Mutating a nanobody against a bacterial FeS cluster biogenesis protein

The target, a bacterial FeS cluster biogenesis domain-containing protein: MITLTDAAATYIRALLTKKGDHAEFRLSLKKTGCSGYSYAPNVIAQLNDNDICVETDKGLKIYLDSRYTDYLKGLVIDYRDENTMGLKQKRLVFINPNEESRCGCGESFNIEK

The starting nanobody (VHH): QVQLVESGGGSVQAGGSLRLSCAASGNTDSIKVLGWFRQGPGKEREGVASILREYNVAYYTDSVKGRFTISQDNAKNTIYLQMNSLKPEDTAMYFCAGKSDYGGRLLKPSNYDYWGRGTQVTVSS

Predicted starting complex, target first:
């Protein structure tokens, strides 16, 4: 189960509406040079064959990269103010019970097998 | 600056139920995650359940899923552990713990900053 706050669900729905009728929200991880991985949210127009569809607690579908499905389940997604380089702005925030550690910048984390 | 006090432990026959409470006091606004941990005889301390206070989202270790329920009353700065269908294997000292951030595994004891003294739970066959 992936949990969305009302703020996150509202924000994601707005992104999907802006993209068009066939838009879907996809979540994966990408490697970084900071401490290993970061969250890679994306709005896609075409579904990937290997993605796993997950219903959320807000009735919104999220497609997960099948490589990271076990790691991404149990995730809480919020949309709130973050202070980045002295600039406060709202962005998606990911809280994951399975993270091992985070980089000092807070943008990257390690995955333990 | 943060104190955690457990209560509700005791002895019960297998199949019975107990409800643990943990009252938090002091600088409780700094605590993001509260959880229950246990240590049985000759065993390492292990995570049982945790809850994200702001989001009211709970996580459980596999051996207690469907039997135990963590809940909270944030107005009282208190969490609960309802333990049903108790087994002799559940016998342990149960600890309340708190952490000030969301980072790291939420059932790993080394990630928690504040600890209570514990309350004993004994399940007889």
């Amino acid at each position: 189960m992936i949990t969305l706050t009302d703020a996150a669900a509202t924000y994601i729905r707005a992104l999907l509406t802006k993209k068009g009728d066939h838009a879907e929200f996809r979540l994966s991880l990408k490697k970084t040079g900071c401490s290993g991985y970061s969250y890679a949210p994306n709005v896609i127009a075409q579904l990937n064959d290997n993605d796993i569809c997950v219903e959320t607690d807000k009735g919104l579908k999220i497609y997960l990269d099948s490589r990271y499905t076990d790691y991404l389940k149990g995730l809480v997604i919020d949309y709130r103010d973050e202070n980045t380089m002295g600039l406060k702005q709202k962005r998606l925030v990911f809280i994951n019970p399975n993270e091992e550690s985070r980089c000092g910048c807070g943008e990257s984390f390690n995955i333990e097998k | 600056q943060v104190q955690l006090v457990e209560s509700g432990g005791g002895s019960v026959q297998a199949g019975g139920s107990l409800r643990l409470s943990c009252a938090a006091s002091g600088n409780t606004d700094s605590i993001k995650v509260l959880g229950w941990f246990r240590q049985g005889p000759g065993k390492e301390r292990e995570g049982v359940a945790s809850i994200l206070r702001e989001y009211n989202v709970a996580y459980y270790t596999d051996s207690v899923k469907g039997r135990f329920t963590i809940s909270q009353d944030n107005a009282k700065n208190t969490i609960y552990l309802q333990m049903n269908s108790l087994k002799p294997e559940d016998t342990a000292m149960y600890f309340c713990a708190g952490k000030s951030d969301y980072g790291g595994r939420l059932l790993k004891p080394s990630n928690y900053d504040y600890w209570g003294r514990g309350t004993q739970v004994t399940v007889s066959s």

The site combines target strand residues V76, D78, R80 and I95 with loop residues including T3, T5, G74 and the stretch from P97 to E100. The binder approaches through CDR2 (E54, Y55, V57, Y59) and CDR3 (Y102, R105, L106). Numbering is sequential along each chain.

Every structure and binding outcome here is computed, and none is measured. Each mutant is made from the reference, the best design so far, and compared with it. Mutations are always in the binder.

Q: True or false: the G103H mutant is predicted to bind less tightly than the starting design.

A: False; it is predicted to bind more tightly. G103, in CDR3, makes no lasting contact with the target. Histidine reaches the target's R102, lying against it and forming a hydrogen bond. A flat ring that can accept a hydrogen bond suits arginine, which probably explains the gain. G103H joins the reference.

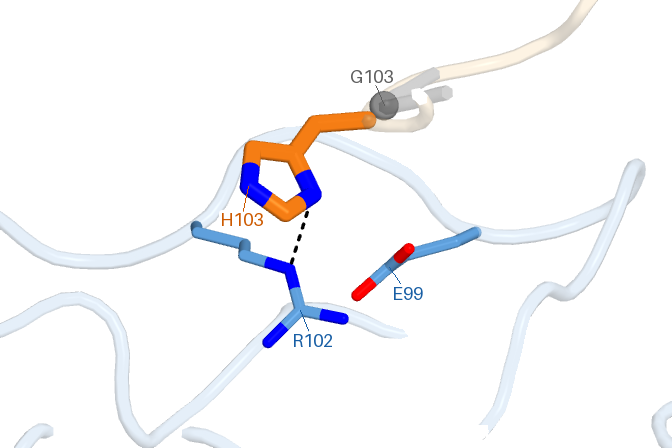
G103H near target E99 and R102, with the old side chain in gray, the new one in orange and target residues in blue. Here and below, any dashes link polar atoms that lie close in one sampled model; a bond that most other predictions lack is treated as absent in the text.

Q: Would the V57S, Y102F, G104N mutant be expected to bind better or worse than the reference?

A: Worse, by prediction. In CDR2, serine nearly gives up the contacts V57 makes with target T3 and V76. In CDR3, F102 keeps target I95 and adds R80, N104 meets target E100 and S101, and the binder's K108 gains a salt bridge to E100. The lost nonpolar packing may outweigh these additions, but no mutation is isolated.

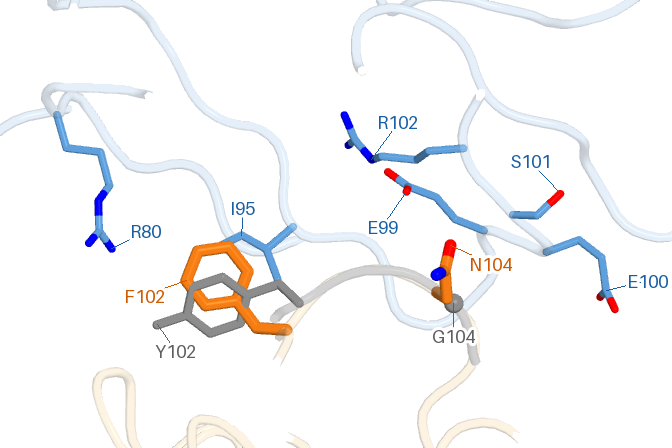
G104N and Y102F with target R80, I95, E99, E100, S101 and R102.

Q: If we make V57Y, do we lose predicted affinity?

A: Yes, predicted affinity falls sharply. Valine fits against target T3 and V76, whereas the tyrosine mutant cannot be placed reliably on the target. The likely reason is that this spot has room for a compact branched side chain but not a long aromatic one.

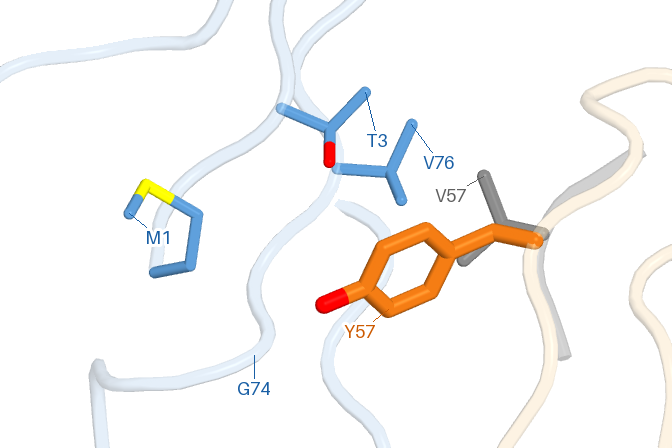
V57Y with target M1, T3, G74 and V76.

Q: Would you expect Y55S to help this binder engage the target?

A: No, it should hinder engagement severely. Y55, in CDR2, rests against target T5, V76, D78 and I95 and hydrogen-bonds to D78 and R80. With serine, no dependable complex emerges. Serine keeps a hydroxyl, but presumably lacks both the ring to cover this surface and the reach to deliver that hydroxyl.

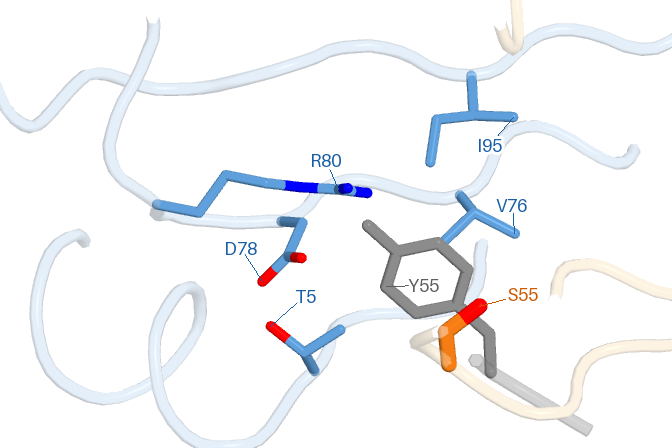
Y55S with target T5, V76, D78, R80 and I95.

Q: True or false: the Y102S mutant is predicted to bind less tightly than the reference.

A: True, the model has it binding less tightly. The binder's Y102 leans on target I95, which serine only grazes. Elsewhere in the binder, H103 picks up I95 and K108 pairs with target E100, while R105 stops packing against E100. These shifts apparently do not replace an aromatic ring over a hydrophobic side chain.

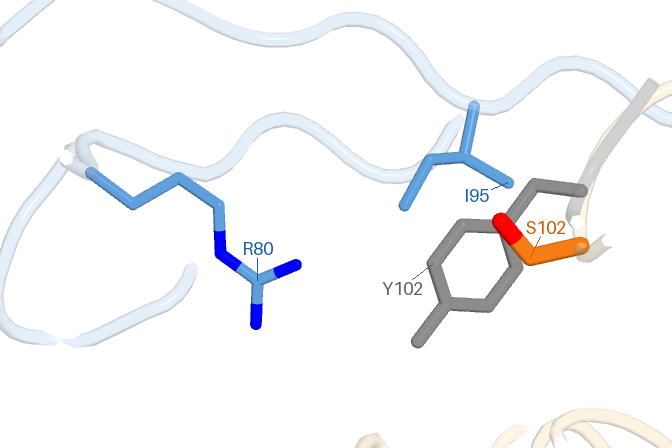
Y102S with target R80 and I95.

Q: Would the E54N, H103A, G104Y mutant be expected to bind better or worse?

A: Much worse in the prediction, with no trustworthy binding position. E54N removes a salt bridge to target R80, though also a negative charge near target D78. H103A removes the ring that meets target R102, and G104Y puts bulk beside the target's N96 to E100 loop. Any of these could contribute.

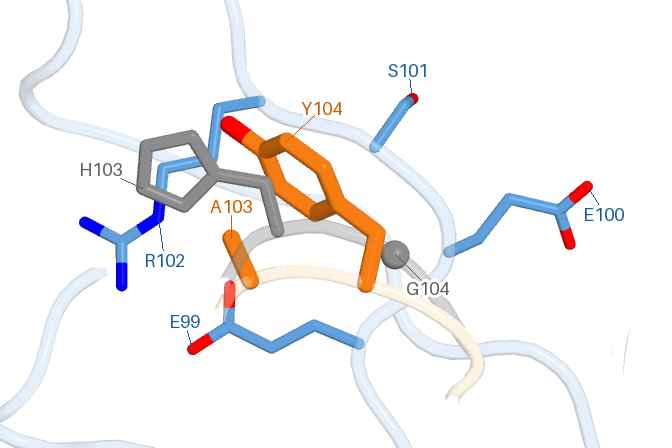
G104Y and H103A with target E99, E100, S101 and R102.

Q: If we make Y55D, do we lose predicted affinity?

A: Yes, a great deal is predicted to go, and the binder's placement becomes uncertain. Aspartate might seem a partner for target R80, but it is short and would bring a negative charge toward target D78. Like serine, it cannot cover target V76 and I95, so the missing ring is the likely common cause.

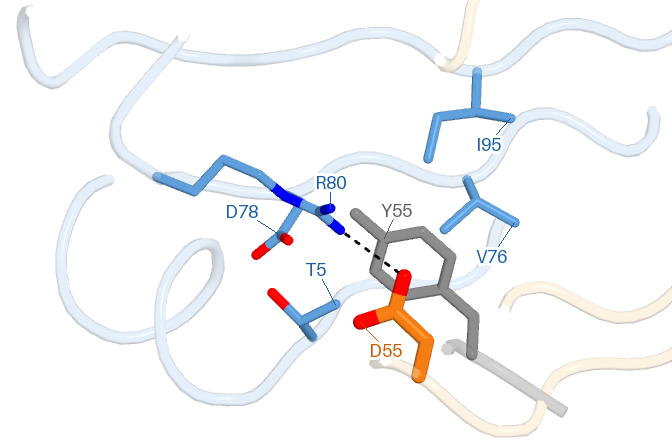
Y55D with target T5, V76, D78, R80 and I95.

Q: Would you expect G104H to help this binder engage the target?

A: No, it is expected to hinder engagement. G104 only brushes target N96, P97, E99 and E100, and histidine adds packing against target S101. The contacts do not explain the decline. Glycine may allow a backbone shape or close approach that larger residues disturb.

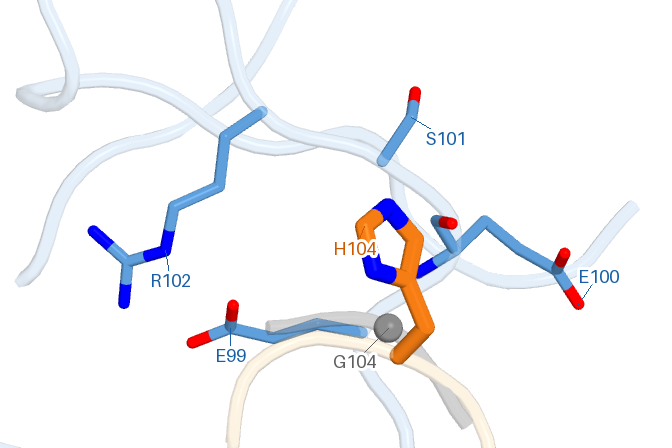
G104H with target E99, E100, S101 and R102.

Q: True or false: the E54P, Y59W, G104D mutant is predicted to bind less tightly than the reference.

A: True, by a wide predicted margin, and no convincing complex forms. Proline removes E54's pairing with target R80 and constrains the CDR2 backbone. Tryptophan lacks the hydroxyl with which Y59 can hydrogen-bond to the backbone of target G74. Aspartate brings negative charge near target E99 and E100. Their separate effects are unknown.

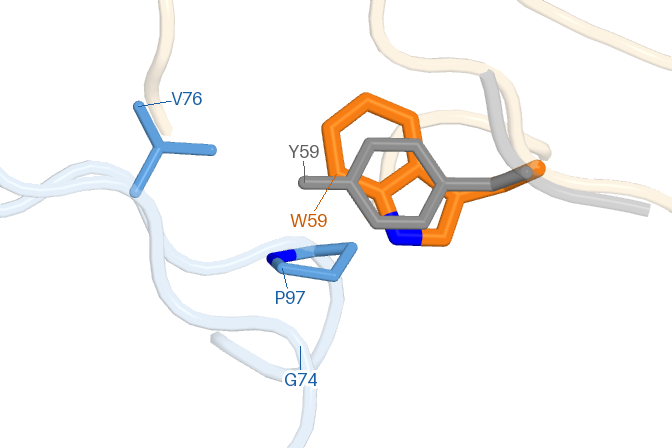
Y59W with target G74, V76 and P97.

Q: Would the L106F mutant be expected to bind better or worse?

A: Better than the reference, as modelled. L106, in CDR3, packs against target P97 alone, while phenylalanine spreads across I95, N96 and P97. Aromatic rings stack well on proline, and the broader nonpolar face seems to cover this patch more fully. L106F is carried forward alongside G103H.

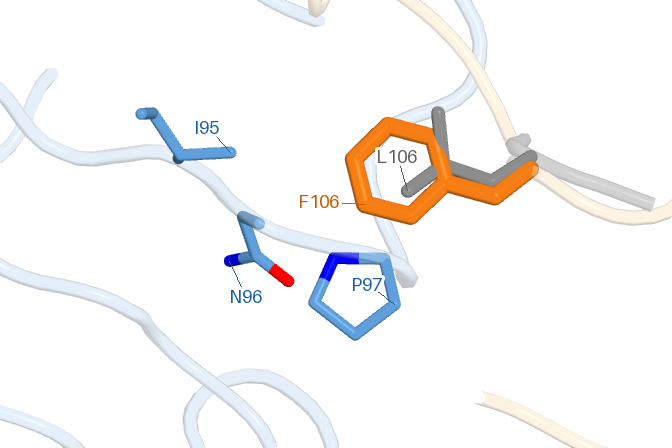
L106F with target I95, N96 and P97.

Q: If we make L52Y, V57P and Y102W, do we lose predicted affinity?

A: Yes, the computed loss is large. In CDR2, Y52 presses on target V76 and I95, which leucine hardly reaches, and P57 keeps V76 but loses T3. The binder's W102 covers target V93 and I95, and its F106 gains a backbone hydrogen bond to P97. However, the binder's Y55 loses its packing on D78 and I95 and its hydrogen bond to R80. The new rings may crowd Y55 out, though no single mutation can be blamed.

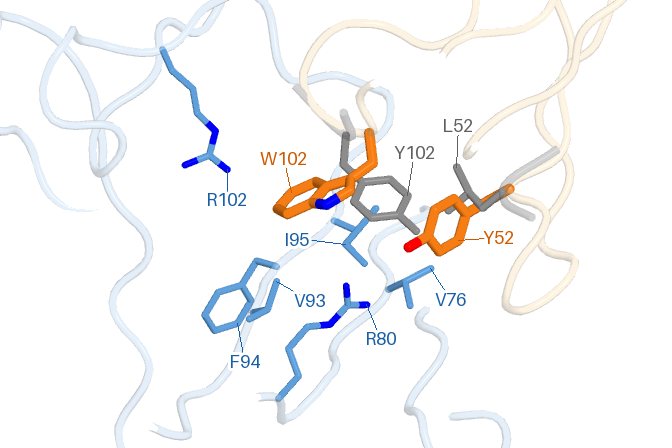
Y102W and L52Y with target V76, R80, V93, F94, I95 and R102.

Q: Would you expect L52D, Y59W and K108Y together to help this binder engage the target?

A: No, they should hinder it greatly, and the model finds no reliable arrangement. L52D puts a charge beside nonpolar target V76 and I95. Y59W again replaces the tyrosine at target G74 and P97, and K108Y removes a positive charge at the fringe of target E100. Y59W is a suspect, but is not tested alone.

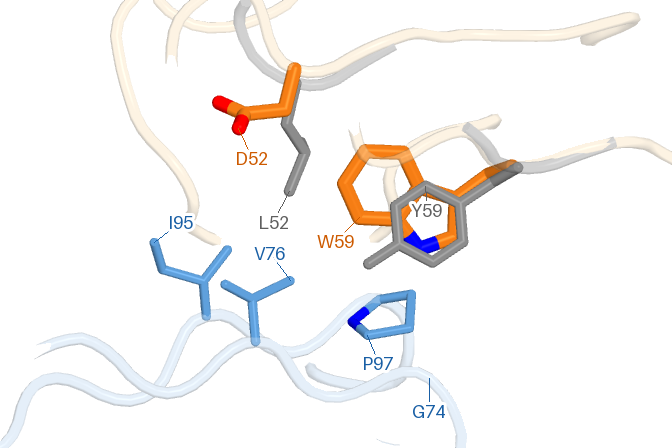
Y59W and L52D, overlaid on the reference pose, with target G74, V76, I95 and P97.

Q: True or false: the F106Q mutant is predicted to bind less tightly than the reference.

A: True, it is predicted to bind far less tightly. Glutamine keeps target P97 but lets go of I95 and N96, and a new contact between the binder's Y102 and target R80 does not make up for it. Together with leucine's result, this suggests that position 106 needs a broad hydrophobic surface.

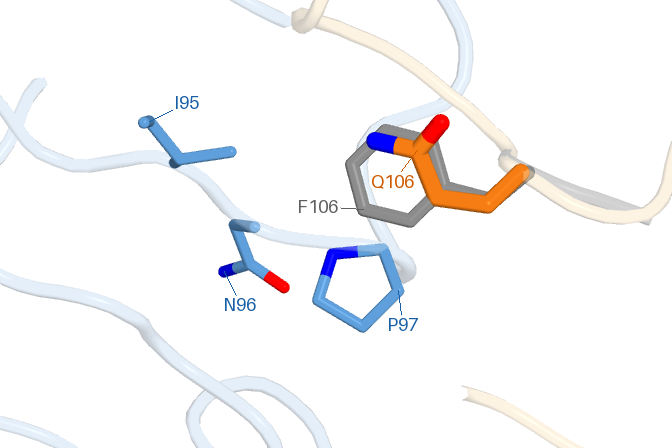
F106Q with target I95, N96 and P97.

Q: Would the L52V, Y102R, H103T mutant be expected to bind better or worse?

A: Far worse, according to the model, which cannot settle on a bound position. L52V shortens a marginal contact. Y102R swaps the ring on target I95 for a positive charge near target R80, and H103T removes the histidine that meets target R102. The CDR3 changes look costlier, but that is an inference.

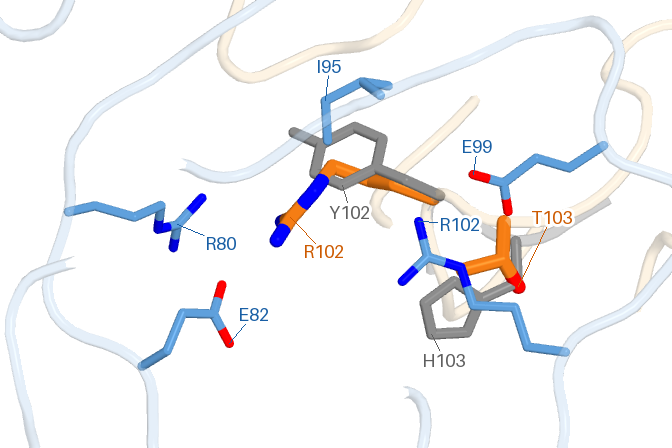
Y102R and H103T with target R80, E82, I95, E99 and R102.

Q: If we make Y59S, H103E and F106H, do we lose predicted affinity?

A: Yes, predicted affinity drops steeply. The binder's S59 loses target G74 and scarcely reaches P97. Its H106 keeps P97 and adds a backbone hydrogen bond there, but loses I95 and N96. Its E103 forms a salt bridge with target R102. That attractive pairing seems unable to offset the lost aromatic packing, and its own value remains unknown.

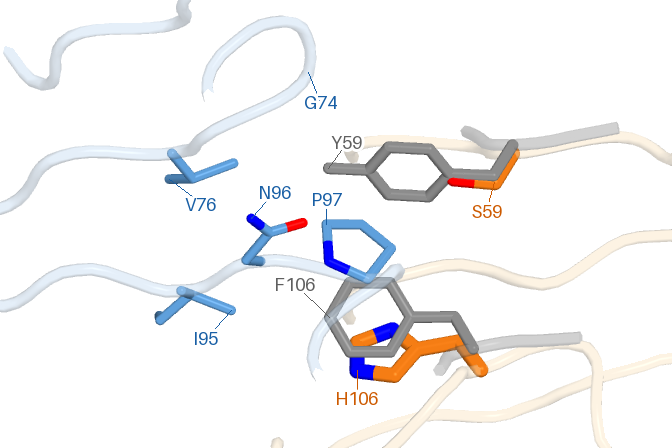
F106H and Y59S with target G74, V76, I95, N96 and P97.

Q: Would you expect Y59I to help this binder engage the target?

A: No, it should be a major hindrance, leaving the complex poorly defined. Y59 lies against target G74 and P97 and hydrogen-bonds to the G74 backbone. Isoleucine is hydrophobic but has neither a flat ring nor a hydroxyl, so tyrosine's shape, its hydrogen bond or both appear to matter.

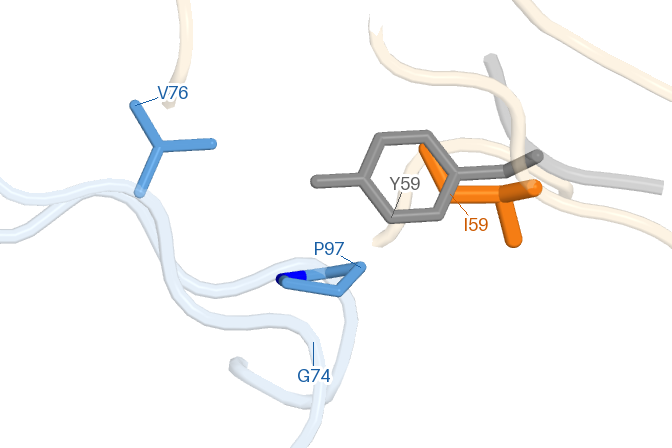
Y59I with target G74, V76 and P97.

Q: True or false: the D101E mutant is predicted to bind less tightly than the reference.

A: False; predicted binding is roughly equal. Neither acid at this CDR3 position holds a contact with the target. The binder's H103 loses its hydrogen bond to target R102, hinting that its packing may matter more than that bond. The reference keeps D101.

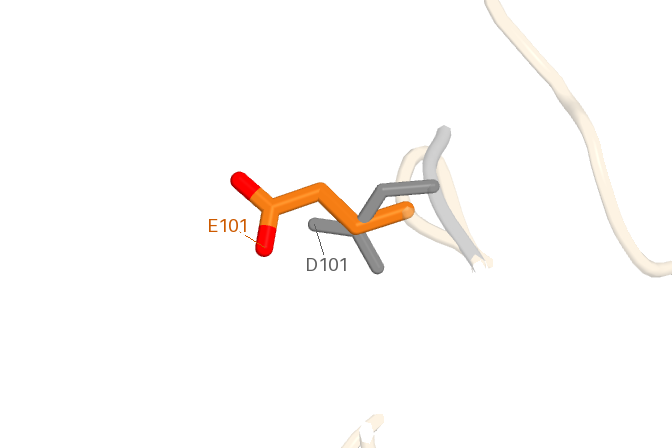
D101E, with no target residue near enough to draw.

Q: Would the V33I, R53V, S110A mutant be expected to bind better or worse?

A: Better, by prediction. These positions lie in CDR1, CDR2 and CDR3 respectively, and none makes a stable target contact before or after, so contacts do not explain the gain. An effect on loop shape is possible, and no one mutation can take the credit. All three are kept.

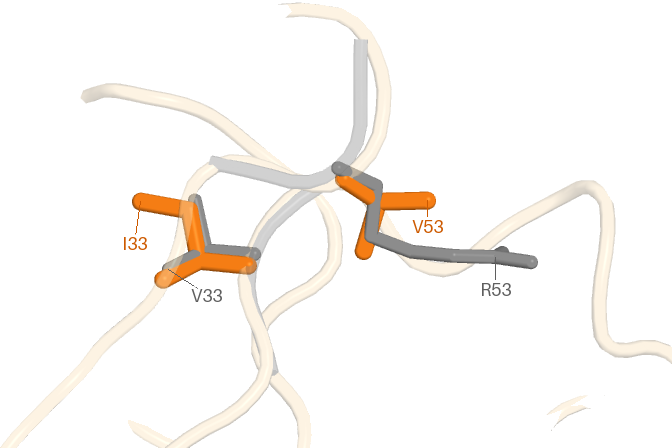
V33I and R53V, with no target residue near enough to draw.

The best design carries V33I, R53V, G103H, L106F and S110A. It has a confidently modelled interface and is predicted to bind far better than the start.

Its sequence: QVQLVESGGGSVQAGGSLRLSCAASGNTDSIKILGWFRQGPGKEREGVASILVEYNVAYYTDSVKGRFTISQDNAKNTIYLQMNSLKPEDTAMYFCAGKSDYHGRFLKPANYDYWGRGTQVTVSS

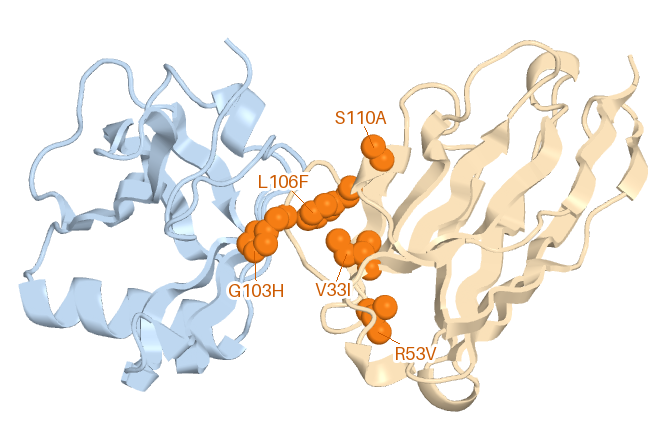
The whole final complex, with the target in pale blue, the binder in pale orange and side chains that differ from the start as orange spheres.

For this target, the predictions favor aromatic cover over the V76, I95 and P97 surface, with hydrogen bonds at its edges. In CDR2, the binder's Y55 packs there while bonding to target D78 and R80, Y59 spans target G74 and P97, and compact V57 fits against target T3 and V76. In CDR3, they favor an aromatic ring at 102 over target I95, histidine at 103 against target R102, glycine at 104, and phenylalanine at 106 across target I95 to P97.

The binder's R105 forms salt bridges with target E100 and E112 in the final model, but is never mutated. Its E54 ends up near target D78 without the original R80 salt bridge, and is never tested alone.

The predictions argue against small polar replacements for the binder's Y55 and Y102, isoleucine at 59, glutamine at 106, and extra bulk at 57 or 104. They also suggest avoiding new contacts that come at the expense of Y55's hold on the target.